# Mutating a nanobody against a DsrE-like sulfur relay protein

Target, a DsrE-like sulfur relay protein from Syntrophoarchaeum: MHELVFVIRDGFANSFNGTMMAASNLKQKGFDTAVVLVEEALAAVSKDIFRLSPLLEEDRDMIFSSWEKKGRPTDIKGLIKMAKDAGVAIYACKAWVENLGITELPEGVEVIEMPEFYEMLAHARTVIGSI

Starting nanobody, numbered sequentially along the chain: QVQLAETGGGLVQPGGARTLSCAASESIFDLDSIGWYRQAPGKPRELVAEIIFMGLLLYGDSLKGRFTISRDNAANTVNLQMNNLAPEDTALYYCNAMIYIDGEWKEYWGQGTQVTVSS

Folding the sequences together gives this model.
């Protein structure tokens, strides 16, 4: 099972960016990290929506320009690729795949069955929400 | 390309202290990680201390408390303060950095600086 489990619940670009960066950097340093997508995060991935939270969205151009200047991803698929290239496991929560009627997920995201998800949470050294 | 240059090595008495410094050719705030590894003769390279992702500190097992990593923003360096040194700390100390840029993870190493703790 994974040592560090990140759960992204909200569908905001800032949460995807922060979480995928953290999970990737820690994975590169030998921590066993995973990311699990639930609720709005899965909806955003399924619909390919990449919006900052309301307070930050007014500064979208500035924030995305900063990411682009540093060669960082500015979309969901780019963040998924970055994390997968670092070896991070990325999961979609089965219950929310079903609740949302999702039939297709981006390459590199696997569906996790609910018993395995609960076991993962129960055995993780650390479970982290949006960062 | 990121260039890393280590300074501060040398001979130290047991129980002594020493500060190593790593200067980077790029802003250390643009790196995904920067820190220190060491390699003693005949042993694999191991993590000493590292600053990752916006300031999170990682230390090798049992080194926290004796070794402290910090940034000097004005000098654009990452410093390793080593206290209570023992012969087991004798090693070549390397600066390491990683960055995700243009769709790739890239890793850079300095040439290393030797720390020798006399027995």
């Amino acid at each position: 099972m994974h040592e560090l489990v990140f759960v992204i619940r909200d569908g905001f670009a800032n949460s995807f960016n922060g979480t995928m960066m953290a999970a990737s950097n820690l994975k590169q340093k030998g921590f066993d990290t995973a990311v699990v997508l639930v609720e709005e995060a899965l909806a955003a991935v399924s619909k390919d929506i990449f919006r900052l939270s309301p307070l930050l969205e007014e500064d979208r151009d500035m924030i995305f320009s900063s990411w682009e200047k540093k060669g960082r991803p500015t979309d969901i698929k780019g963040l998924i690729k970055m994390a997968k290239d670092a070896g991070v496991a990325i999961y979609a929560c089965k219950a929310w795949v079903e609740n949302l009627g999702i039939t297709e997920l981006p390459e590199g995201v696997e569906v996790i069955e609910m018993p395995e998800f609960y076991e993962m949470l129960a055995h993780a050294r650390t479970v982290i929400g949006s960062i | 390309q990121v260039q890393l240059a280590e300074t501060g090595g040398g001979l130290v008495q047991p129980g002594g202290a020493r500060t190593l410094s790593c200067a980077a050719s790029e802003s250390i705030f643009d790196l995904d990680s920067i820190g220190w590894y060491r390699q003693a003769p005949g042993k694999p390279r191991e993590l000493v201390a590292e600053i990752i992702f916006m300031g999170l500190l990682l230390y090798g097992d049992s080194l926290k408390g004796r070794f402290t990593i910090s940034r000097d923003n004005a000098a654009n360096t990452v410093n390793l303060q080593m206290n209570n040194l023992a012969p087991e700390d004798t090693a070549l100390y390397y600066c390491n950095a990683m960055i995700y840029i243009d769709g790739e993870w890239k890793e850079y190493w300095g040439q290393g600086t030797q720390v020798t703790v006399s027995s």

All structures and effects on binding described here were computed, and none was measured in a laboratory.

## Trial 1: Phe29→Pro, Asn96→Lys, Asp102→Glu

With Phe29→Pro in CDR1 and Asn96→Lys and Asp102→Glu in CDR3, the nanobody underperformed its parent, the starting design, by a wide margin in silico. Binder Phe29 had grazed target Lys70, Asn96 had grazed target Lys29, and Asp102 had shared a backbone hydrogen bond with target Gly71. The variant had no reliable pose. Repulsion between neighboring lysines may have contributed, as may proline's restricted backbone.

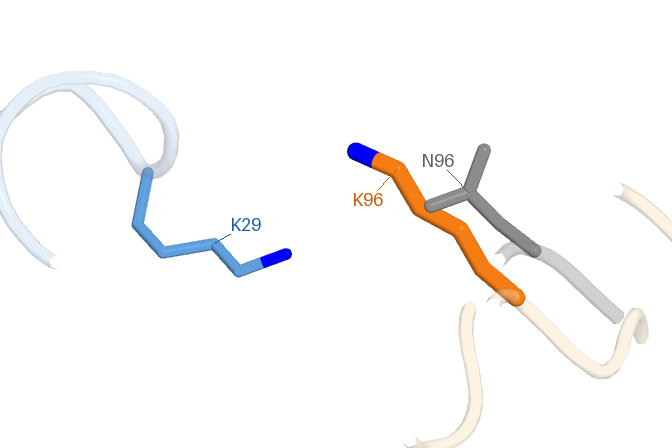
Asn96→Lys near target Lys29, with the old side chain gray, the new one orange and target residues blue. In every panel, a dashed line is a polar contact in that particular model; the text goes by what most predictions agree on, which may be fewer bonds.

## Trial 2: Leu56→Asn, Asn96→Gln

Leu56→Asn in CDR2, together with Asn96→Gln, was predicted to impair binding. The original residues had only brushed target Leu26 and Lys29, respectively, yet the variant could not be placed confidently. Such light contacts explained little, although a polar amide may have been a poor neighbor for the target's leucine.

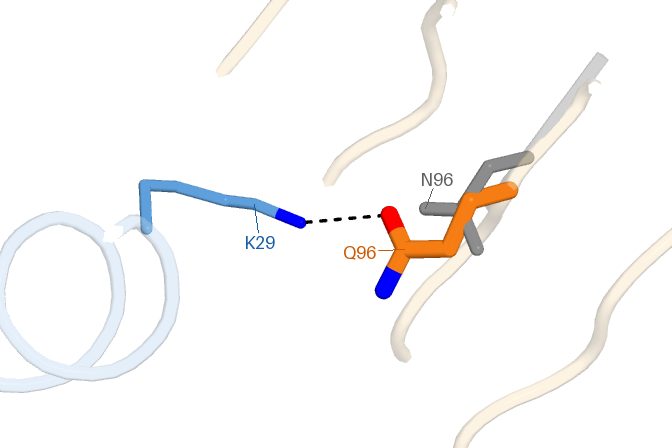
Asn96→Gln beside target Lys29.

## Trial 3: Asn96→Asp, Trp105→Lys

Combining Asn96→Asp with Trp105→Lys in CDR3 gave what was expected to be a much weaker binder. Trp105 had lain against target Ser24, Gln28, Met82, Asp85 and Ala86 and hydrogen-bonded to the Met82 backbone. No dependable pose remained. Losing that broad ring to a flexible, charged chain plausibly masked any benefit from an acid near target Lys29.

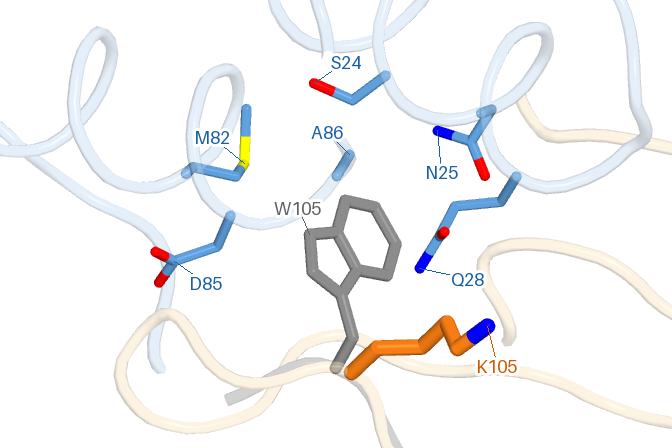
Trp105→Lys, overlaid on the parent's pose, with target Ser24, Gln28, Met82 and Asp85.

## Trial 4: Phe53→Trp, Trp105→Phe

The aromatic exchange of Phe53→Trp in CDR2 and Trp105→Phe underperformed in silico, leaving the pose uncertain. Binder Phe53 had rested on target helix residues Met21, Ala22 and Asn25, where tryptophan may have been too bulky. Phenylalanine at 105, meanwhile, offered less surface and no ring NH for hydrogen bonding.

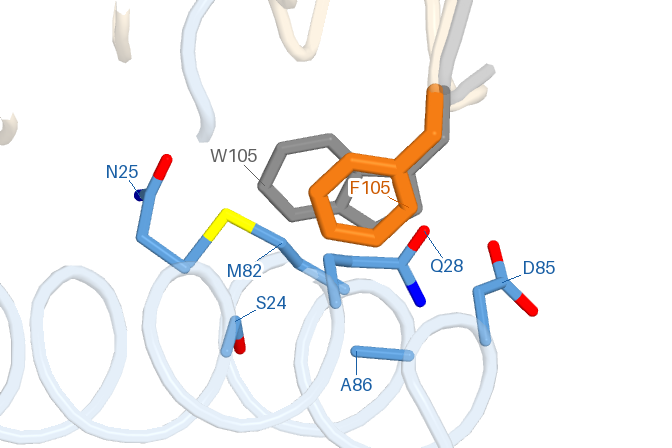
Trp105→Phe with target Ser24, Gln28, Met82 and Ala86.

## Trial 5: Ile52→Phe, Leu58→Ile

Ile52→Phe and Leu58→Ile, both in CDR2, were predicted to improve binding greatly, and this variant became the parent. Ile52 had packed against target Lys29 alone, whereas Phe52 also covered Asn25 and Leu26. Ile58 kept leucine's contact with target Phe31 but released Lys29, which now packed against and hydrogen-bonded to binder framework residue Tyr37.

Elsewhere, binder Tyr100 moved from target Pro73 to Met21, and the hydrogen bonds from binder Ser33 to target Lys29 and binder Asp102 to target Gly71 disappeared. The larger ring probably seated CDR2 more fully on the helix, though neither mutation was tested alone.

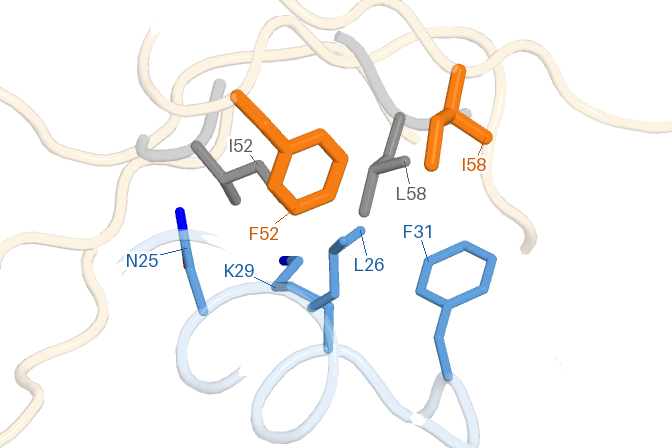
Ile52→Phe and Leu58→Ile with target Asn25, Leu26, Lys29 and Phe31.

## Trial 6: Ser33→Ala, Phe52→Ile

Ser33→Ala in CDR1 and the reversion Phe52→Ile yielded a design expected to be a far weaker binder, with no trustworthy pose. In the parent, Ser33 hydrogen-bonded to target Asn25, which alanine's side chain could not do. Isoleucine also removed the ring spanning target Asn25, Leu26 and Lys29, so both mutations probably loosened the hold on the same helix.

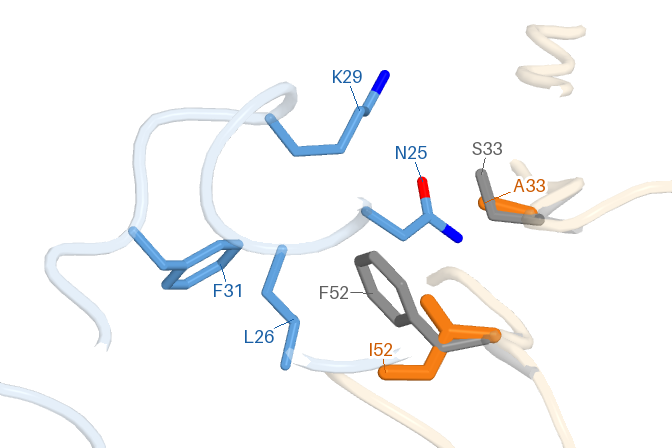
Phe52→Ile and Ser33→Ala, overlaid on the parent's pose, with target Asn25, Leu26 and Lys29.

## Trial 7: Ser33→His, Met98→Glu

Ser33→His paired with Met98→Glu in CDR3 underperformed badly in silico and produced no convincing complex. Histidine may not have fitted where serine bonded to target Asn25. Met98 had packed against target Gln28 and Lys29; glutamate complemented the lysine's charge but was probably a poor partner for the hydrocarbon stems of these side chains.

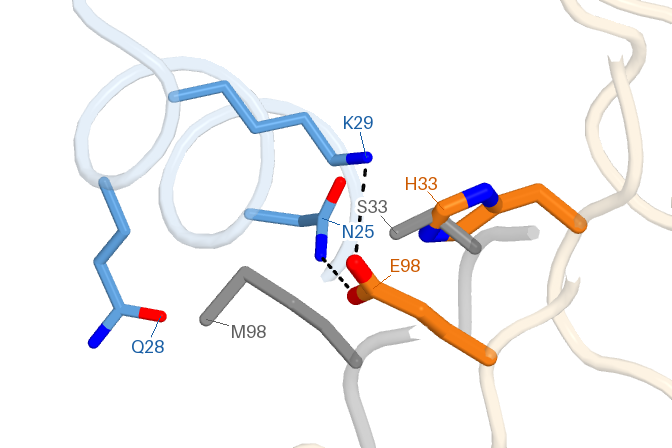
Met98→Glu and Ser33→His with target Asn25, Gln28 and Lys29.

## Trial 8: Met54→Phe, Tyr100→Phe

With Met54→Phe in CDR2 and Tyr100→Phe in CDR3, the design outperformed its parent in silico and replaced it. Met54 had scarcely reached target Ile131, but Phe54 packed against Ala22, Leu26 and Ile131, a nonpolar patch suited to an aromatic ring. Phe100 retained tyrosine's contacts with target Met21, Arg72 and Met82, suggesting that the hydroxyl was dispensable.

Binder Phe53 also gained packing on target Ala22, and binder Gly103 a backbone hydrogen bond with target Lys70. The added nonpolar contact was a plausible source of the gain, but the two mutations were not separated.

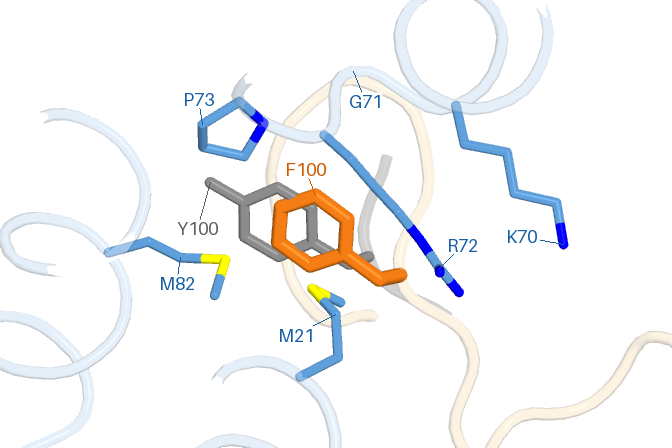
Tyr100→Phe with target Met21, Arg72 and Met82.

## Trial 9: Phe54→Tyr, Asp102→Ile, Trp105→Tyr

Together, Phe54→Tyr, Asp102→Ile and Trp105→Tyr were predicted to impair binding severely, and no pose was credible. Tyr54 brought a hydroxyl to a ring that had occupied a nonpolar patch. Branched Ile102 may have disturbed the loop's backbone bond with target Lys70, while Tyr105 offered a smaller ring where tryptophan had covered target Met21, Ser24, Asn25 and Gln28.

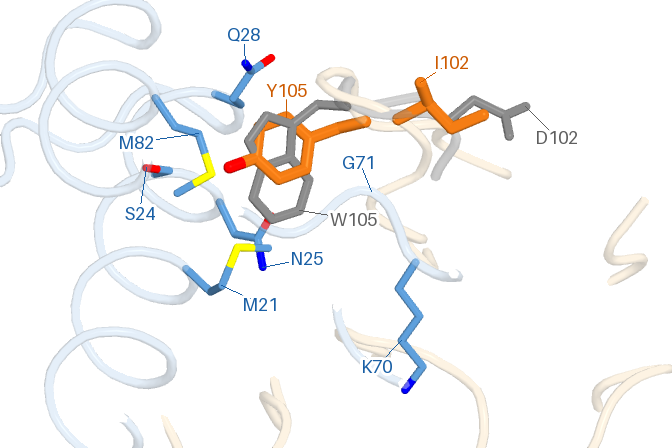
Trp105→Tyr and Asp102→Ile with target Met21, Ser24, Gln28 and Lys70.

## Trial 10: Phe52→Ile, Phe54→Glu, Trp105→Phe

The variant carrying Phe52→Ile, Phe54→Glu and Trp105→Phe was expected to be a much weaker binder. Ile52 touched target Ala22 and Leu26 but gave up Asn25, Lys29 and Phe31. Charged Glu54 made no lasting contact, and binder Tyr37 lost its hold on target Lys29. Because Phe105 kept tryptophan's packing partners, the CDR2 mutations seemed the likelier cause.

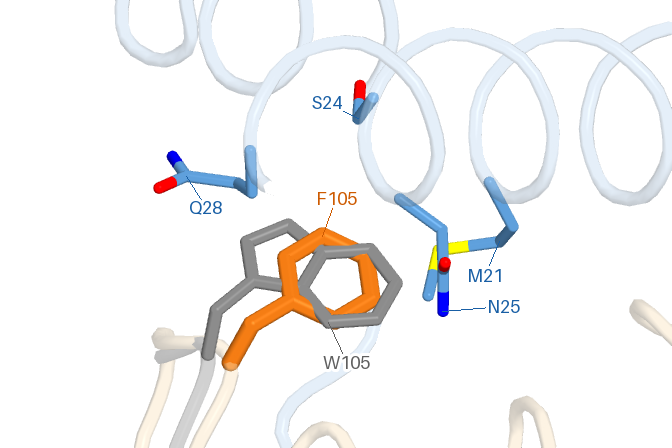
Trp105→Phe with target Met21, Ser24, Asn25 and Gln28.

## Trial 11: Leu56→Phe, Asp102→Glu

Leu56→Phe with Asp102→Glu underperformed in silico. Leu56 had only skimmed target Leu4 and Leu26; Phe56 packed against both, as well as Thr126 and Ile128. Glu102 preserved the backbone bond with target Lys70. However, binder Phe52 lost target Phe31 and binder Phe54 lost target Leu26, suggesting that the new ring gained contacts at its neighbors' expense.

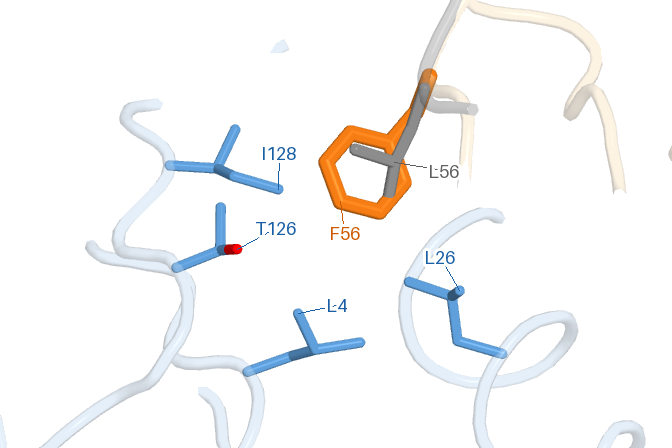
Leu56→Phe with target Leu4, Leu26, Thr126 and Ile128.

## Trial 12: Phe52→Val, Ile58→Leu, Phe100→Tyr

Phe52→Val and the reversions Ile58→Leu and Phe100→Tyr were predicted to impair binding sharply. The pose shifted. Val52 held target Asn25 and Lys29 but lost Leu26 and Phe31, Leu58 regained Lys29, and Tyr100 left Met21 and Arg72 for Pro73. Binder Tyr37 also lost target Lys29. The arrangement resembled the starting design, suggesting that the ring at 52 had helped sustain the newer pose.

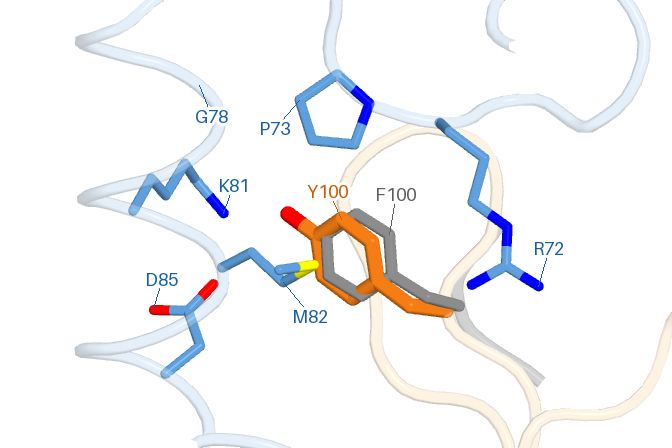
Phe100→Tyr, with the parent overlaid on the variant's pose, near target Arg72, Pro73 and Met82.

## Trial 13: Phe52→Trp, Met98→Ile

Phe52→Trp plus Met98→Ile underperformed heavily in silico, with no well-defined pose. Both original residues had packed against target Lys29. Tryptophan may have overfilled the space bounded by target Asn25, Leu26 and Phe31, or branched isoleucine may have lacked methionine's reach toward target Gln28.

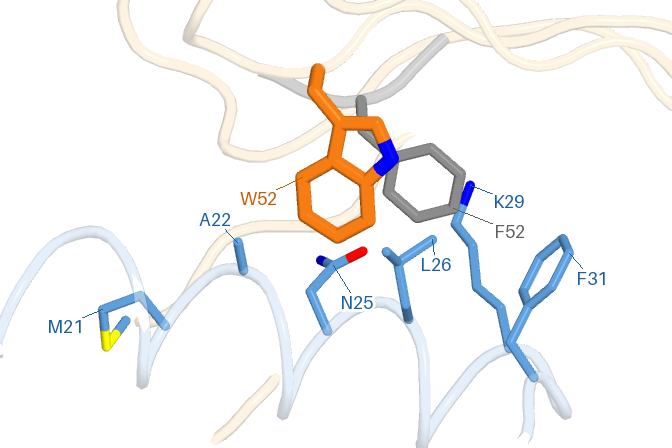
Phe52→Trp with target Asn25, Leu26, Lys29 and Phe31.

## Trial 14: Asp32→Ser, Leu56→Glu

Introducing Asp32→Ser in CDR1 alongside Leu56→Glu was expected to give a far weaker binder. Asp32 had formed a salt bridge with target Arg72 and a backbone hydrogen bond to Asn25, whereas neutral Ser32 merely brushed Met21 and Asn25. Glu56 found no steady partner, as might be expected for an acid near leucines. The backbone bonds from binder Asp102 and Gly103 to target Lys70 also vanished.

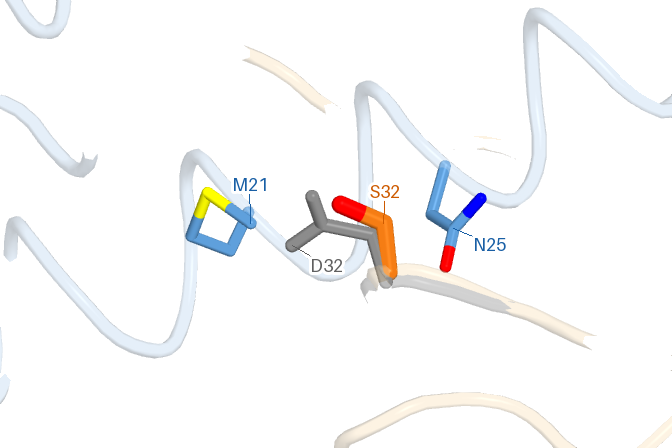
Asp32→Ser, with the parent overlaid on the variant's pose, near target Met21 and Asn25.

## Trial 15: Ile58→Tyr, Trp105→Gln

For Ile58→Tyr with Trp105→Gln, the prediction was greatly impaired binding and an unresolved pose. Tyrosine may have been too large for isoleucine's place against target Phe31, and glutamine lacked the flat surface that tryptophan had laid along the target helix from Met21 to Gln28.

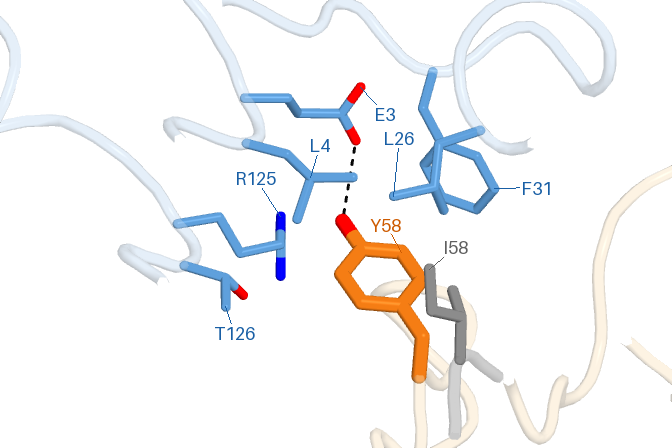
Ile58→Tyr with target Leu4, Leu26, Phe31 and Arg125.

## Trial 16: Leu56→Phe, Asp102→Ser

Leu56→Phe, this time with Asp102→Ser, was predicted to impair binding. Phe56 packed only against target Ile128. Ser102 kept its backbone bond with target Lys70, although binder Gly103 lost its own. As in trial 11, binder Phe52 and Phe54 let go of target Phe31 and Leu26, respectively, which strengthened the inference that a ring at 56 disrupted neighboring packing.

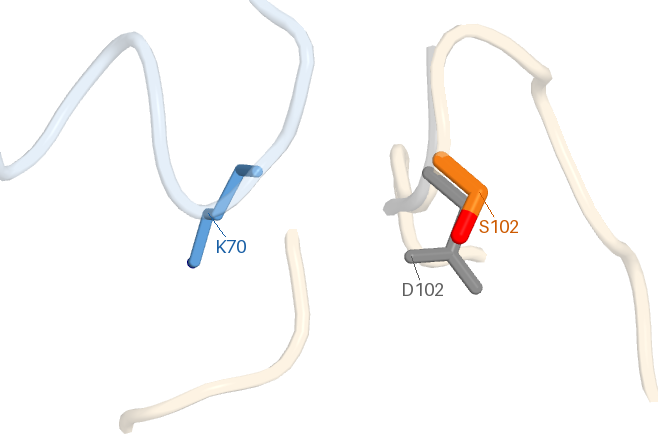
Asp102→Ser beside target Lys70.

## Trial 17: Phe53→Ser, Phe54→Tyr

The adjacent mutations Phe53→Ser and Phe54→Tyr underperformed markedly in silico. Ser53 gave up target Ala22 without a stable replacement. Tyr54 kept target Ala22 and Ile131 but traded Leu26 for Gly18, and binder Phe52 lost target Phe31. The hydroxyl may have pulled the ring off its nonpolar seat, a loss that new CDR1 hydrogen bonds evidently did not offset.

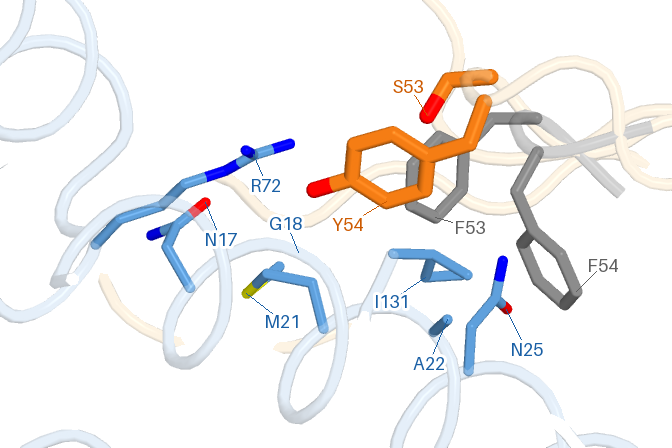
Phe54→Tyr and Phe53→Ser with target Gly18, Ala22 and Ile131.

## Trial 18: Phe53→His, Asn96→Asp, Ile101→Asp

With Phe53→His in CDR2 and Asn96→Asp and Ile101→Asp in CDR3, the design was expected to be a stronger binder and was retained. Asp96 turned the parent's hydrogen bond with target Lys29 into a salt bridge. His53 lost the packing on target Ala22, and Asp101, like isoleucine, only grazed target Lys70. The new charge pair was the likeliest benefit, though it was not isolated. Its success here also pointed to Trp105→Lys as the probable liability in trial 3.

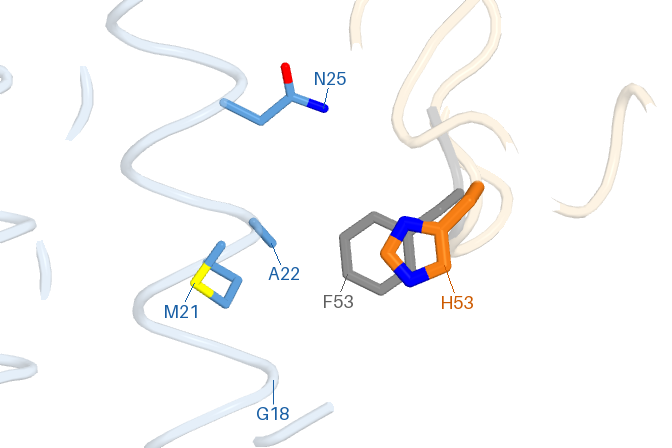
Phe53→His with target Gly18, Met21, Ala22 and Asn25.

## The final design

The best design combined the mutations of trials 5, 8 and 18. It far outperformed the starting nanobody in silico, and its interface was predicted with confidence.

Final sequence: QVQLAETGGGLVQPGGARTLSCAASESIFDLDSIGWYRQAPGKPRELVAEIFHFGLLIYGDSLKGRFTISRDNAANTVNLQMNNLAPEDTALYYCDAMIFDDGEWKEYWGQGTQVTVSS

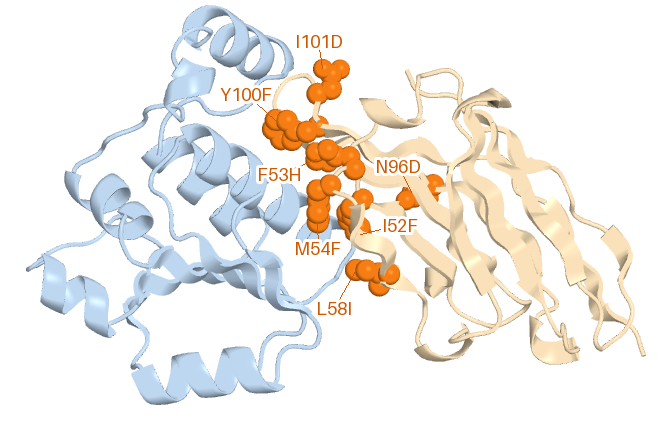
The final complex, with the target pale blue, the binder pale orange and side chains that differ from the start as orange spheres.

## What this target wants from a binder

The predictions favored broad packing along the target helix from Met21 to Lys29. Binder Phe52 covered target Asn25, Leu26, Lys29 and Phe31, while Phe54 occupied the nonpolar patch of target Ala22, Leu26 and Ile131. Aliphatic Leu56 and Ile58 supported them. From CDR3, Met98, Phe100 and Trp105 supplied further packing, with Phe100 reaching target Arg72 and Met82.

Acids were favored where they met a positive partner. Target Lys29 formed salt bridges with binder Glu50, Asp96 and Glu107 and a hydrogen bond with Tyr37. Binder Asp32 paired with target Arg72, and framework Asp61 with target Arg125. Binder residues 102 and 103 held target Lys70 through the backbone, while 53 and 101 contributed little direct contact.

The predictions disfavored variants with smaller or larger side chains at 52, tyrosine at 54, rings at 56 or 58, acids at 54, 56 or 98, or replacements for Asp32, Ser33 or Trp105. Because mutations were always combined, these preferences remain inferences about individual positions.